Interviewer: An arginine in a target loop lies against both antibody chains in our starting model. The target is protein Tpau_2998 from Tsukamurella paurometabola: MQPVESSAIEAAGYDPAEQILALRFTGGATYLYYEVPPEVFDDLLAAESTGRFVNGIVKPRFRAVAL

The binder is an Fv, its heavy chain (HC) and light chain (LC) each numbered sequentially: VH: QVQLVQSGAEVKKPGASVKVSCKASGYTSTSRSMNWMRQAPGQGLEWMGWINLDSSYSKYADKFQGRVTFTLDTSISTAYMELSRLRSDDTAVYYCARDRVELGVDLLYWGQGTLVTVSS VL: DVVMTQSPLSLPVTLGQPASISCRSSQSLLNRFGATFLHWYLQKPGQSPQLLIYKVSNRFSGVPDRFSGSGSGTDFTLKISRVEAEDVGVYYCMQLKRGPITFGQGTKLEIK

Folding the sequences together gives this model.
Amino acid sequence: MQPVESSAIEAAGYDPAEQILALRFTGGATYLYYEVPPEVFDDLLAAESTGRFVNGIVKPRFRAVAL
Amino acid sequence: QVQLVQSGAEVKKPGASVKVSCKASGYTSTSRSMNWMRQAPGQGLEWMGWINLDSSYSKYADKFQGRVTFTLDTSISTAYMELSRLRSDDTAVYYCARDRVELGVDLLYWGQGTLVTVSS
Amino acid sequence: DVVMTQSPLSLPVTLGQPASISCRSSQSLLNRFGATFLHWYLQKPGQSPQLLIYKVSNRFSGVPDRFSGSGSGTDFTLKISRVEAEDVGVYYCMQLKRGPITFGQGTKLEIK
Repeated sequence: MQPVESSAIEAAGYDPAEQILALRFTGGATYLYYEVPPEVFDDLLAAESTGRFVNGIVKPRFRAVAL
Repeated sequence: QVQLVQSGAEVKKPGASVKVSCKASGYTSTSRSMNWMRQAPGQGLEWMGWINLDSSYSKYADKFQGRVTFTLDTSISTAYMELSRLRSDDTAVYYCARDRVELGVDLLYWGQGTLVTVSS
Repeated sequence: DVVMTQSPLSLPVTLGQPASISCRSSQSLLNRFGATFLHWYLQKPGQSPQLLIYKVSNRFSGVPDRFSGSGSGTDFTLKISRVEAEDVGVYYCMQLKRGPITFGQGTKLEIK
């Protein structure tokens, strides 16, 4: 498992059929990100800093809703 | 409280383009997107796409891909929707709407609508 | 795309009587993370749509408690326990499952 550079992300889940990425943030809030290709999830899991990947790639590109 | 004020009604001929503005005022803690919808006279609502308010990244509904462009001018808190190669069935009221992410609602704050009439 | 089907499309109601509007989706709106993003909007005559109910059953701030939402999977219902004159307009359900946002056709509520 790749280390988390920040404690901002507690957990990540992915639904490949619906292409939904779920991120649970520190503090317990979960956000769903839509139309996320599976390679983006693979890159998230492989990222040296999960927090930087989320802020730099996920948040700017994908529509989010809070669970 | 966020308020969205749209530009005024437009009358266009087929083949022209229209650019509708949507100016935001007020404050929201977690608004990330501007969505665009339209409503033809006597018809229901149709989603056209969205733009990320921080990155300007846009996605368009398939029906409008290639004809619509969303842009931002952050210096005046204004989003734009431009629809090209207009035809008569593009006659509609066009709405902008912003999300409220913490509620899980994409279309919470709506502009007043902009009527675009396309006629020869 | 997920198709949303409302019934009835026209709903004349006597003042003070209950009203019920159905919304059915072509696919289940339940996702693997346990959320159902099904929302109800009211568009009053000459106005923009306004949020009534979000995530199936949550009343938005300022919405009277005579409005309630229920349902799951593919079948959803908006209920008005006692219709008032200010409730006139077109009601839309809206979904976000995976891709494009889609709306039902609208249900026009009128006082008869």

What should I know about that arginine?

Designer: It is target Arg63, touched by HC Trp50 and LC Leu96, Gly99 and Ile101. All structures and binding changes here are computed, not measured.

Interviewer: What happens with HC p.Ser55Phe and LC p.Leu96Val?

Designer: HC Ser55 rests on target Pro60 and hydrogen-bonds to its backbone, while LC Leu96 lies against target Tyr34 and Arg63. The mutant is computed to be strongly unfavorable, so the starting design stays. Phenylalanine still touches Pro60 but cannot make the bond, and the shorter valine keeps only Tyr34. Either loss could matter.

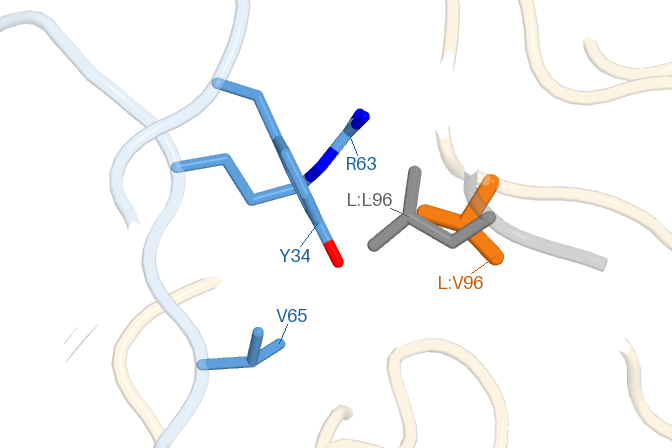
LC p.Leu96Val is shown with the old side chain gray, the new one orange, and target Tyr34, Arg63 and Val65 blue. Throughout, dashed lines are the polar contacts of just the one model drawn; the description keeps to bonds found in a majority of the models.

Interviewer: And HC p.Tyr57Glu with HC p.Lys59His?

Designer: In CDR-H2, the tyrosine leans on target Arg61 and the lysine forms a salt bridge with target Glu35. This pair is computed to be unfavorable and is dropped. Glutamate gains a salt bridge to Arg61, but histidine only grazes Glu35 and Arg61. The new charge pair probably cannot repay the lost bridge and aromatic packing.

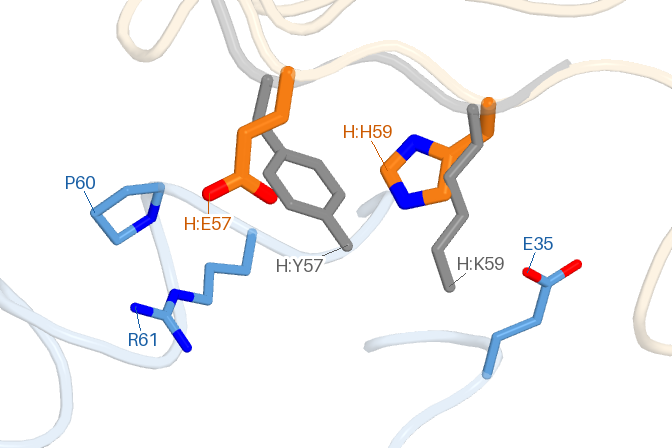
HC p.Tyr57Glu and p.Lys59His appear with target Glu35, Pro60 and Arg61.

Interviewer: What about HC p.Val105Ser with LC p.Pro100Arg?

Designer: The valine, in CDR-H3, has no stable contact, and the proline, in CDR-L3, just brushes target Glu35. Computed to be favorable, this mutant becomes the best design so far. The arginine lies along Glu35 and forms a salt bridge, while the serine has no lasting partner. Charge pairing is the likelier cause, though the edits are not separated.

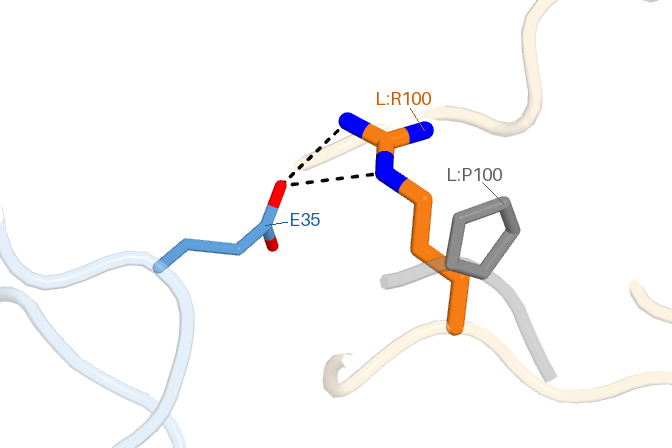
LC p.Pro100Arg is shown with target Glu35.

Interviewer: From there, what do LC p.Arg98Tyr and LC p.Arg100His do?

Designer: These arginines form salt bridges with target Glu18 and Glu35, respectively. Replacing them is computed to be unfavorable, so both stay. Tyrosine still touches Glu18 and histidine hydrogen-bonds to Glu35, but neither bridge survives. Removing both positive charges beside these acidic residues may be the cost.

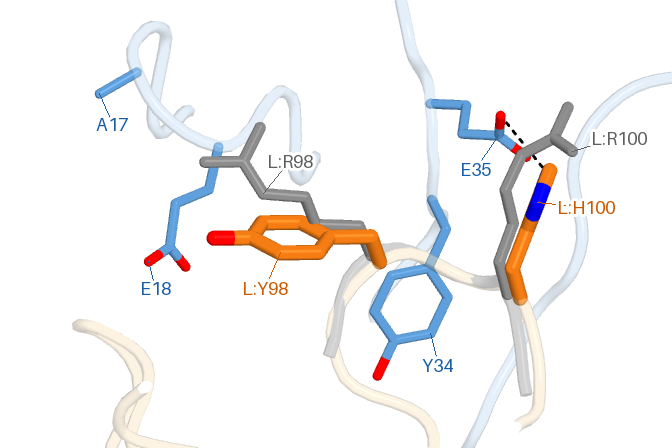
LC p.Arg98Tyr and p.Arg100His appear with target Ala17, Glu18, Tyr34 and Glu35.

Interviewer: How about HC p.Leu103Ser with LC p.Arg98Thr?

Designer: The leucine has no persistent contact, and the arginine has that Glu18 bridge. The result is computed to be favorable, and both edits carry forward. Threonine only skims the target, but the backbone of HC Ser103 now hydrogen-bonds to that of target Ala66, taking over from HC Val101. HC Ser105 and LC Leu96 also settle against target Val65. A better seating of CDR-H3 along this strand may outweigh the lost bridge.

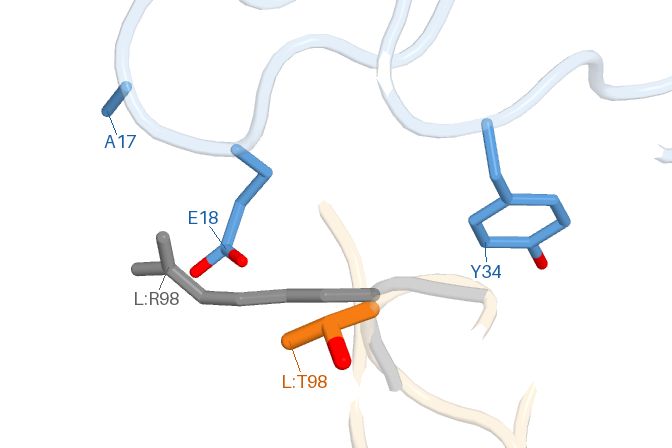
LC p.Arg98Thr is drawn with target Ala17, Glu18 and Tyr34.

Interviewer: And LC p.Thr98Lys with LC p.Arg100His?

Designer: The threonine lightly touches target Glu18, Tyr34 and Glu35, and the arginine pairs with Glu35. This mutant is computed to be about neutral and is not kept. Lysine makes the same faint contacts, and histidine again hydrogen-bonds to Glu35. Perhaps the lysine compensates by preserving the loop's positive charge.

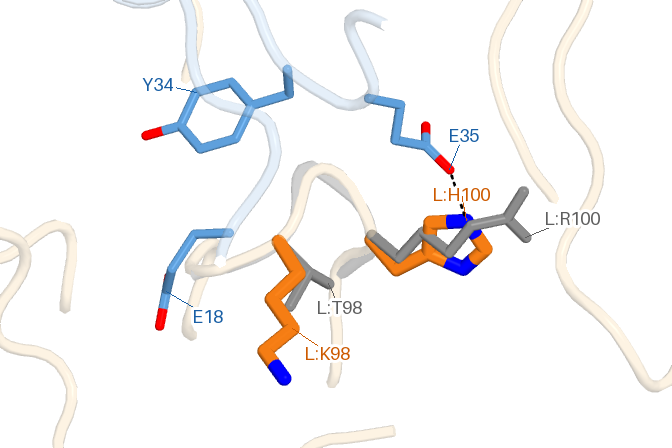
LC p.Thr98Lys and p.Arg100His appear with target Glu18, Tyr34 and Glu35.

Interviewer: What comes of HC p.Asn52Asp with LC p.Gly99Ile?

Designer: The asparagine hydrogen-bonds to the backbone of target Lys59 and Pro60, and the glycine sits at the fringe of target Tyr34, Glu35 and Arg63. The change is computed to be strongly unfavorable and is discarded. Aspartate, lacking the amide donor, loses those bonds. Isoleucine presses on Glu35 and Arg63, while HC Trp50 loses target Phe62 and HC Tyr57 loses target Arg61. Both lost bonding and crowding are plausible causes.

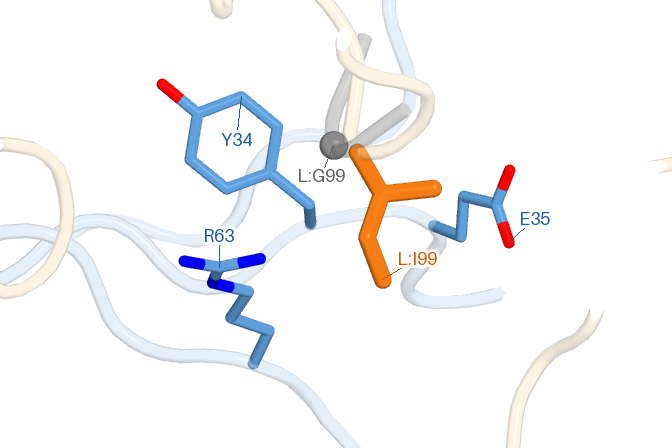
LC p.Gly99Ile is shown with target Tyr34, Glu35 and Arg63.

Interviewer: What about HC p.Ser33Tyr, HC p.Asp99Glu and LC p.Ala35Gly together?

Designer: The serine, in CDR-H1, hardly reaches target Arg63, the aspartate forms a salt bridge with it, and the alanine grazes target Leu67. The combination is computed to be slightly favorable and becomes the best design so far. Tyrosine lies against Arg63 and hydrogen-bonds to the backbone of target Phe62 and Ala64. Glutamate loses the bridge, and glycine remains marginal. The tyrosine's gains may narrowly exceed the losses, but no mutant isolates it.

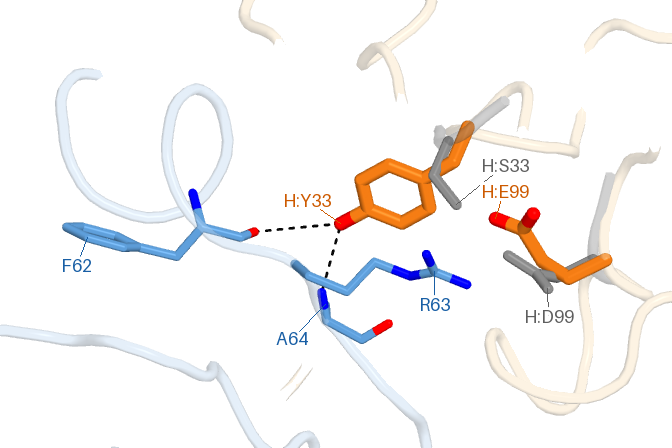
HC p.Ser33Tyr and p.Asp99Glu appear with target Phe62, Arg63 and Ala64.

Interviewer: And HC p.Val101Pro with HC p.Leu108Ala?

Designer: Neither CDR-H3 residue now contacts the target consistently. The effect is computed to be roughly neutral, and the edits are left behind. Neither replacement engages the target either, which probably explains the indifference.

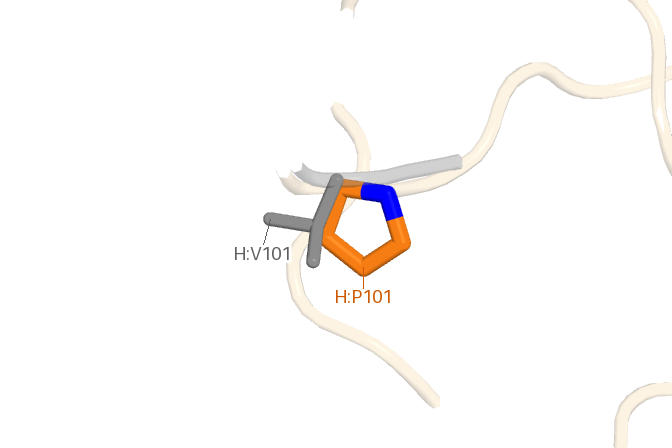
HC p.Val101Pro is shown with no target residue near enough to draw.

Interviewer: How do LC p.Leu96Ile and LC p.Gly99Tyr fare?

Designer: The leucine rests on target Tyr34 and Val65, and the glycine brushes Tyr34 and Arg63. They are computed to be unfavorable substitutions, so neither is adopted. Isoleucine touches Arg63 and Val65 and makes a backbone hydrogen bond to Tyr34. Tyrosine lies against target Glu35 and Arg63, and LC Arg100 loses its Glu35 bridge, suggesting that the ring displaces it.

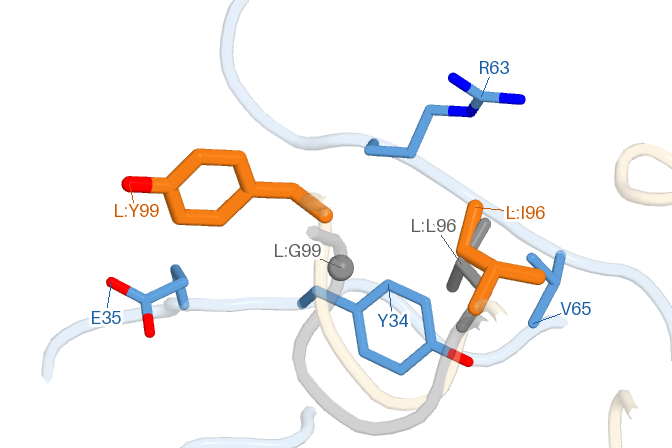
LC p.Leu96Ile and p.Gly99Tyr appear with target Tyr34, Glu35, Arg63 and Val65.

Interviewer: What of HC p.Ser29Phe, HC p.Val101Pro and HC p.Glu102Gly?

Designer: Only the glutamate has even a faint contact, with target Ala66. This mutant is computed to be essentially neutral, leaving the best design so far unchanged. Glycine skims target Tyr31 and Ala66, and the others find no stable partner, so these side chains seem peripheral.

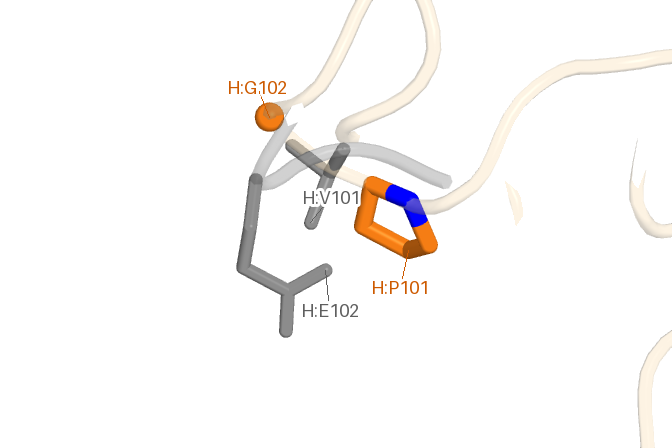
HC p.Glu102Gly and p.Val101Pro are shown with no target residue close enough to include.

Interviewer: And HC p.Tyr33Glu, HC p.Ser55Val and LC p.Leu96Val?

Designer: The tyrosine touches target Arg63 and bonds to the backbone on either side, the serine bonds to target Pro60, and the leucine meets target Tyr34 and Val65. The set is computed to be unfavorable and is dropped. Glutamate forms a salt bridge with Arg63 and keeps the Ala64 bond, but loses Phe62. HC Val55 cannot donate the Pro60 bond, and LC Val96 hardly reaches its neighbors. Added charge pairing apparently does not cover those losses.

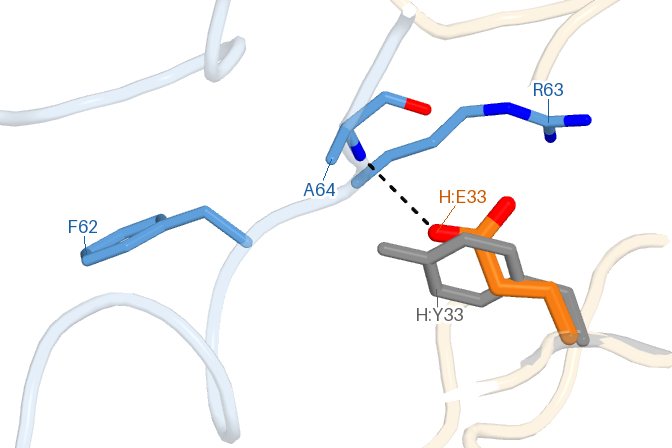
HC p.Tyr33Glu is drawn with target Phe62, Arg63 and Ala64.

Interviewer: What happens with HC p.Ser103Glu and HC p.Ser105Ile?

Designer: The first serine has the backbone bond to target Ala66, and the second touches target Val65. Replacing them is computed to be about neutral, so they stay. Both interactions fade, but HC Val101 now meets target Tyr31, Ala64 and Val65. The loop may have more than one comparable fit.

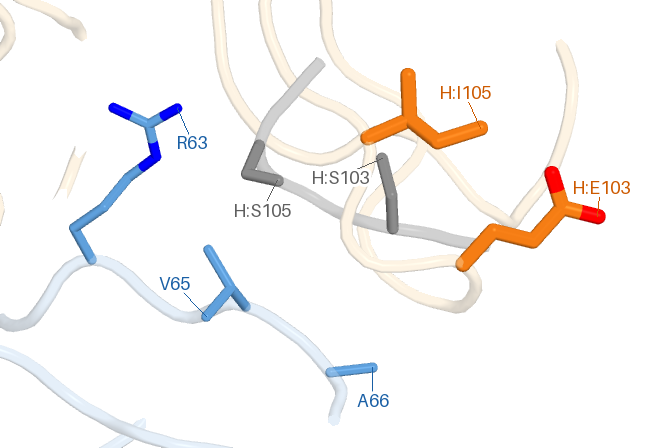
HC p.Ser103Glu and p.Ser105Ile appear with target Arg63, Val65 and Ala66.

Interviewer: And HC p.Glu102Gly with LC p.Leu96Phe?

Designer: The glutamate grazes target Ala66, and the leucine sits against target Tyr34 and Val65. Computed to be near neutral, this mutant is set aside. Glycine stays marginal, while phenylalanine keeps the leucine's contacts and adds Arg63. There seems to be room for a larger hydrophobic group.

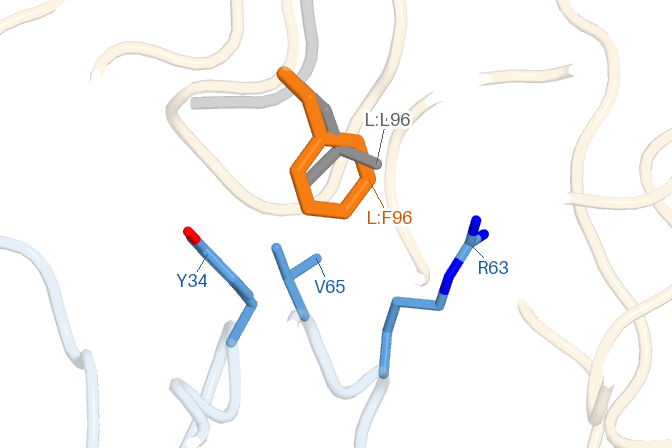
LC p.Leu96Phe is shown with target Tyr34, Arg63 and Val65.

Interviewer: Which design is best overall?

Designer: The one carrying HC p.Ser33Tyr, p.Asp99Glu, p.Leu103Ser and p.Val105Ser, with LC p.Ala35Gly, p.Arg98Thr and p.Pro100Arg. It is computed to be strongly favorable against the start, and its interface is predicted with confidence.

Its sequence is: VH: QVQLVQSGAEVKKPGASVKVSCKASGYTSTSRYMNWMRQAPGQGLEWMGWINLDSSYSKYADKFQGRVTFTLDTSISTAYMELSRLRSDDTAVYYCARERVESGSDLLYWGQGTLVTVSS VL: DVVMTQSPLSLPVTLGQPASISCRSSQSLLNRFGGTFLHWYLQKPGQSPQLLIYKVSNRFSGVPDRFSGSGSGTDFTLKISRVEAEDVGVYYCMQLKTGRITFGQGTKLEIK

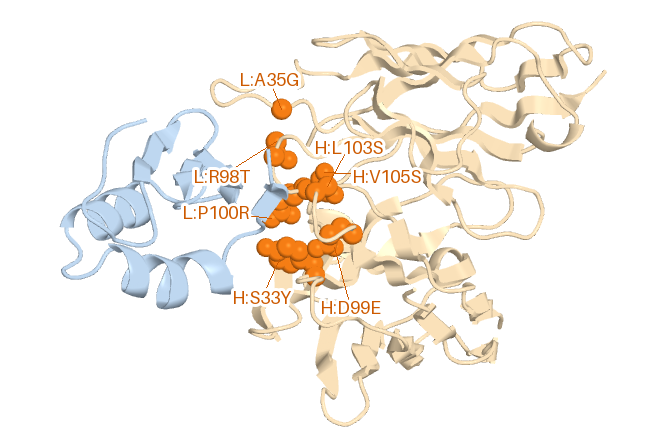
The final complex shows the target in pale blue and the binder in pale orange, with side chains changed from the start as orange spheres.

Interviewer: So what does this target want from a binder?

Designer: The predictions favor surrounding target Arg63 with aromatic rings, HC Tyr33 and Trp50, and hydrogen bonds from HC Asn35 and the HC Gly104 backbone. They favor small hydrogen-bond donors at HC 52 and 55 for the backbone around target Pro60, and HC Tyr57 against target Arg61. Positive side chains suit the acidic patch: HC Lys59 and LC Arg100 for target Glu35, and LC Lys97 for target Glu18.

Leucine or phenylalanine fits LC 96, while CDR-H3 tolerates several arrangements along target Val65 and Ala66. LC Phe33 and Phe37 cover a largely hydrophobic surface around target Leu32, though no mutant tests them.

Since the edits come in groups, the cautions are inferences. The predictions lean against bulk at LC 99, valine at LC 96, losing the donors at HC 52 and 55, and leaving both LC 98 and 100 uncharged. Nor do they favor trading established packing and hydrogen bonds for a new salt bridge.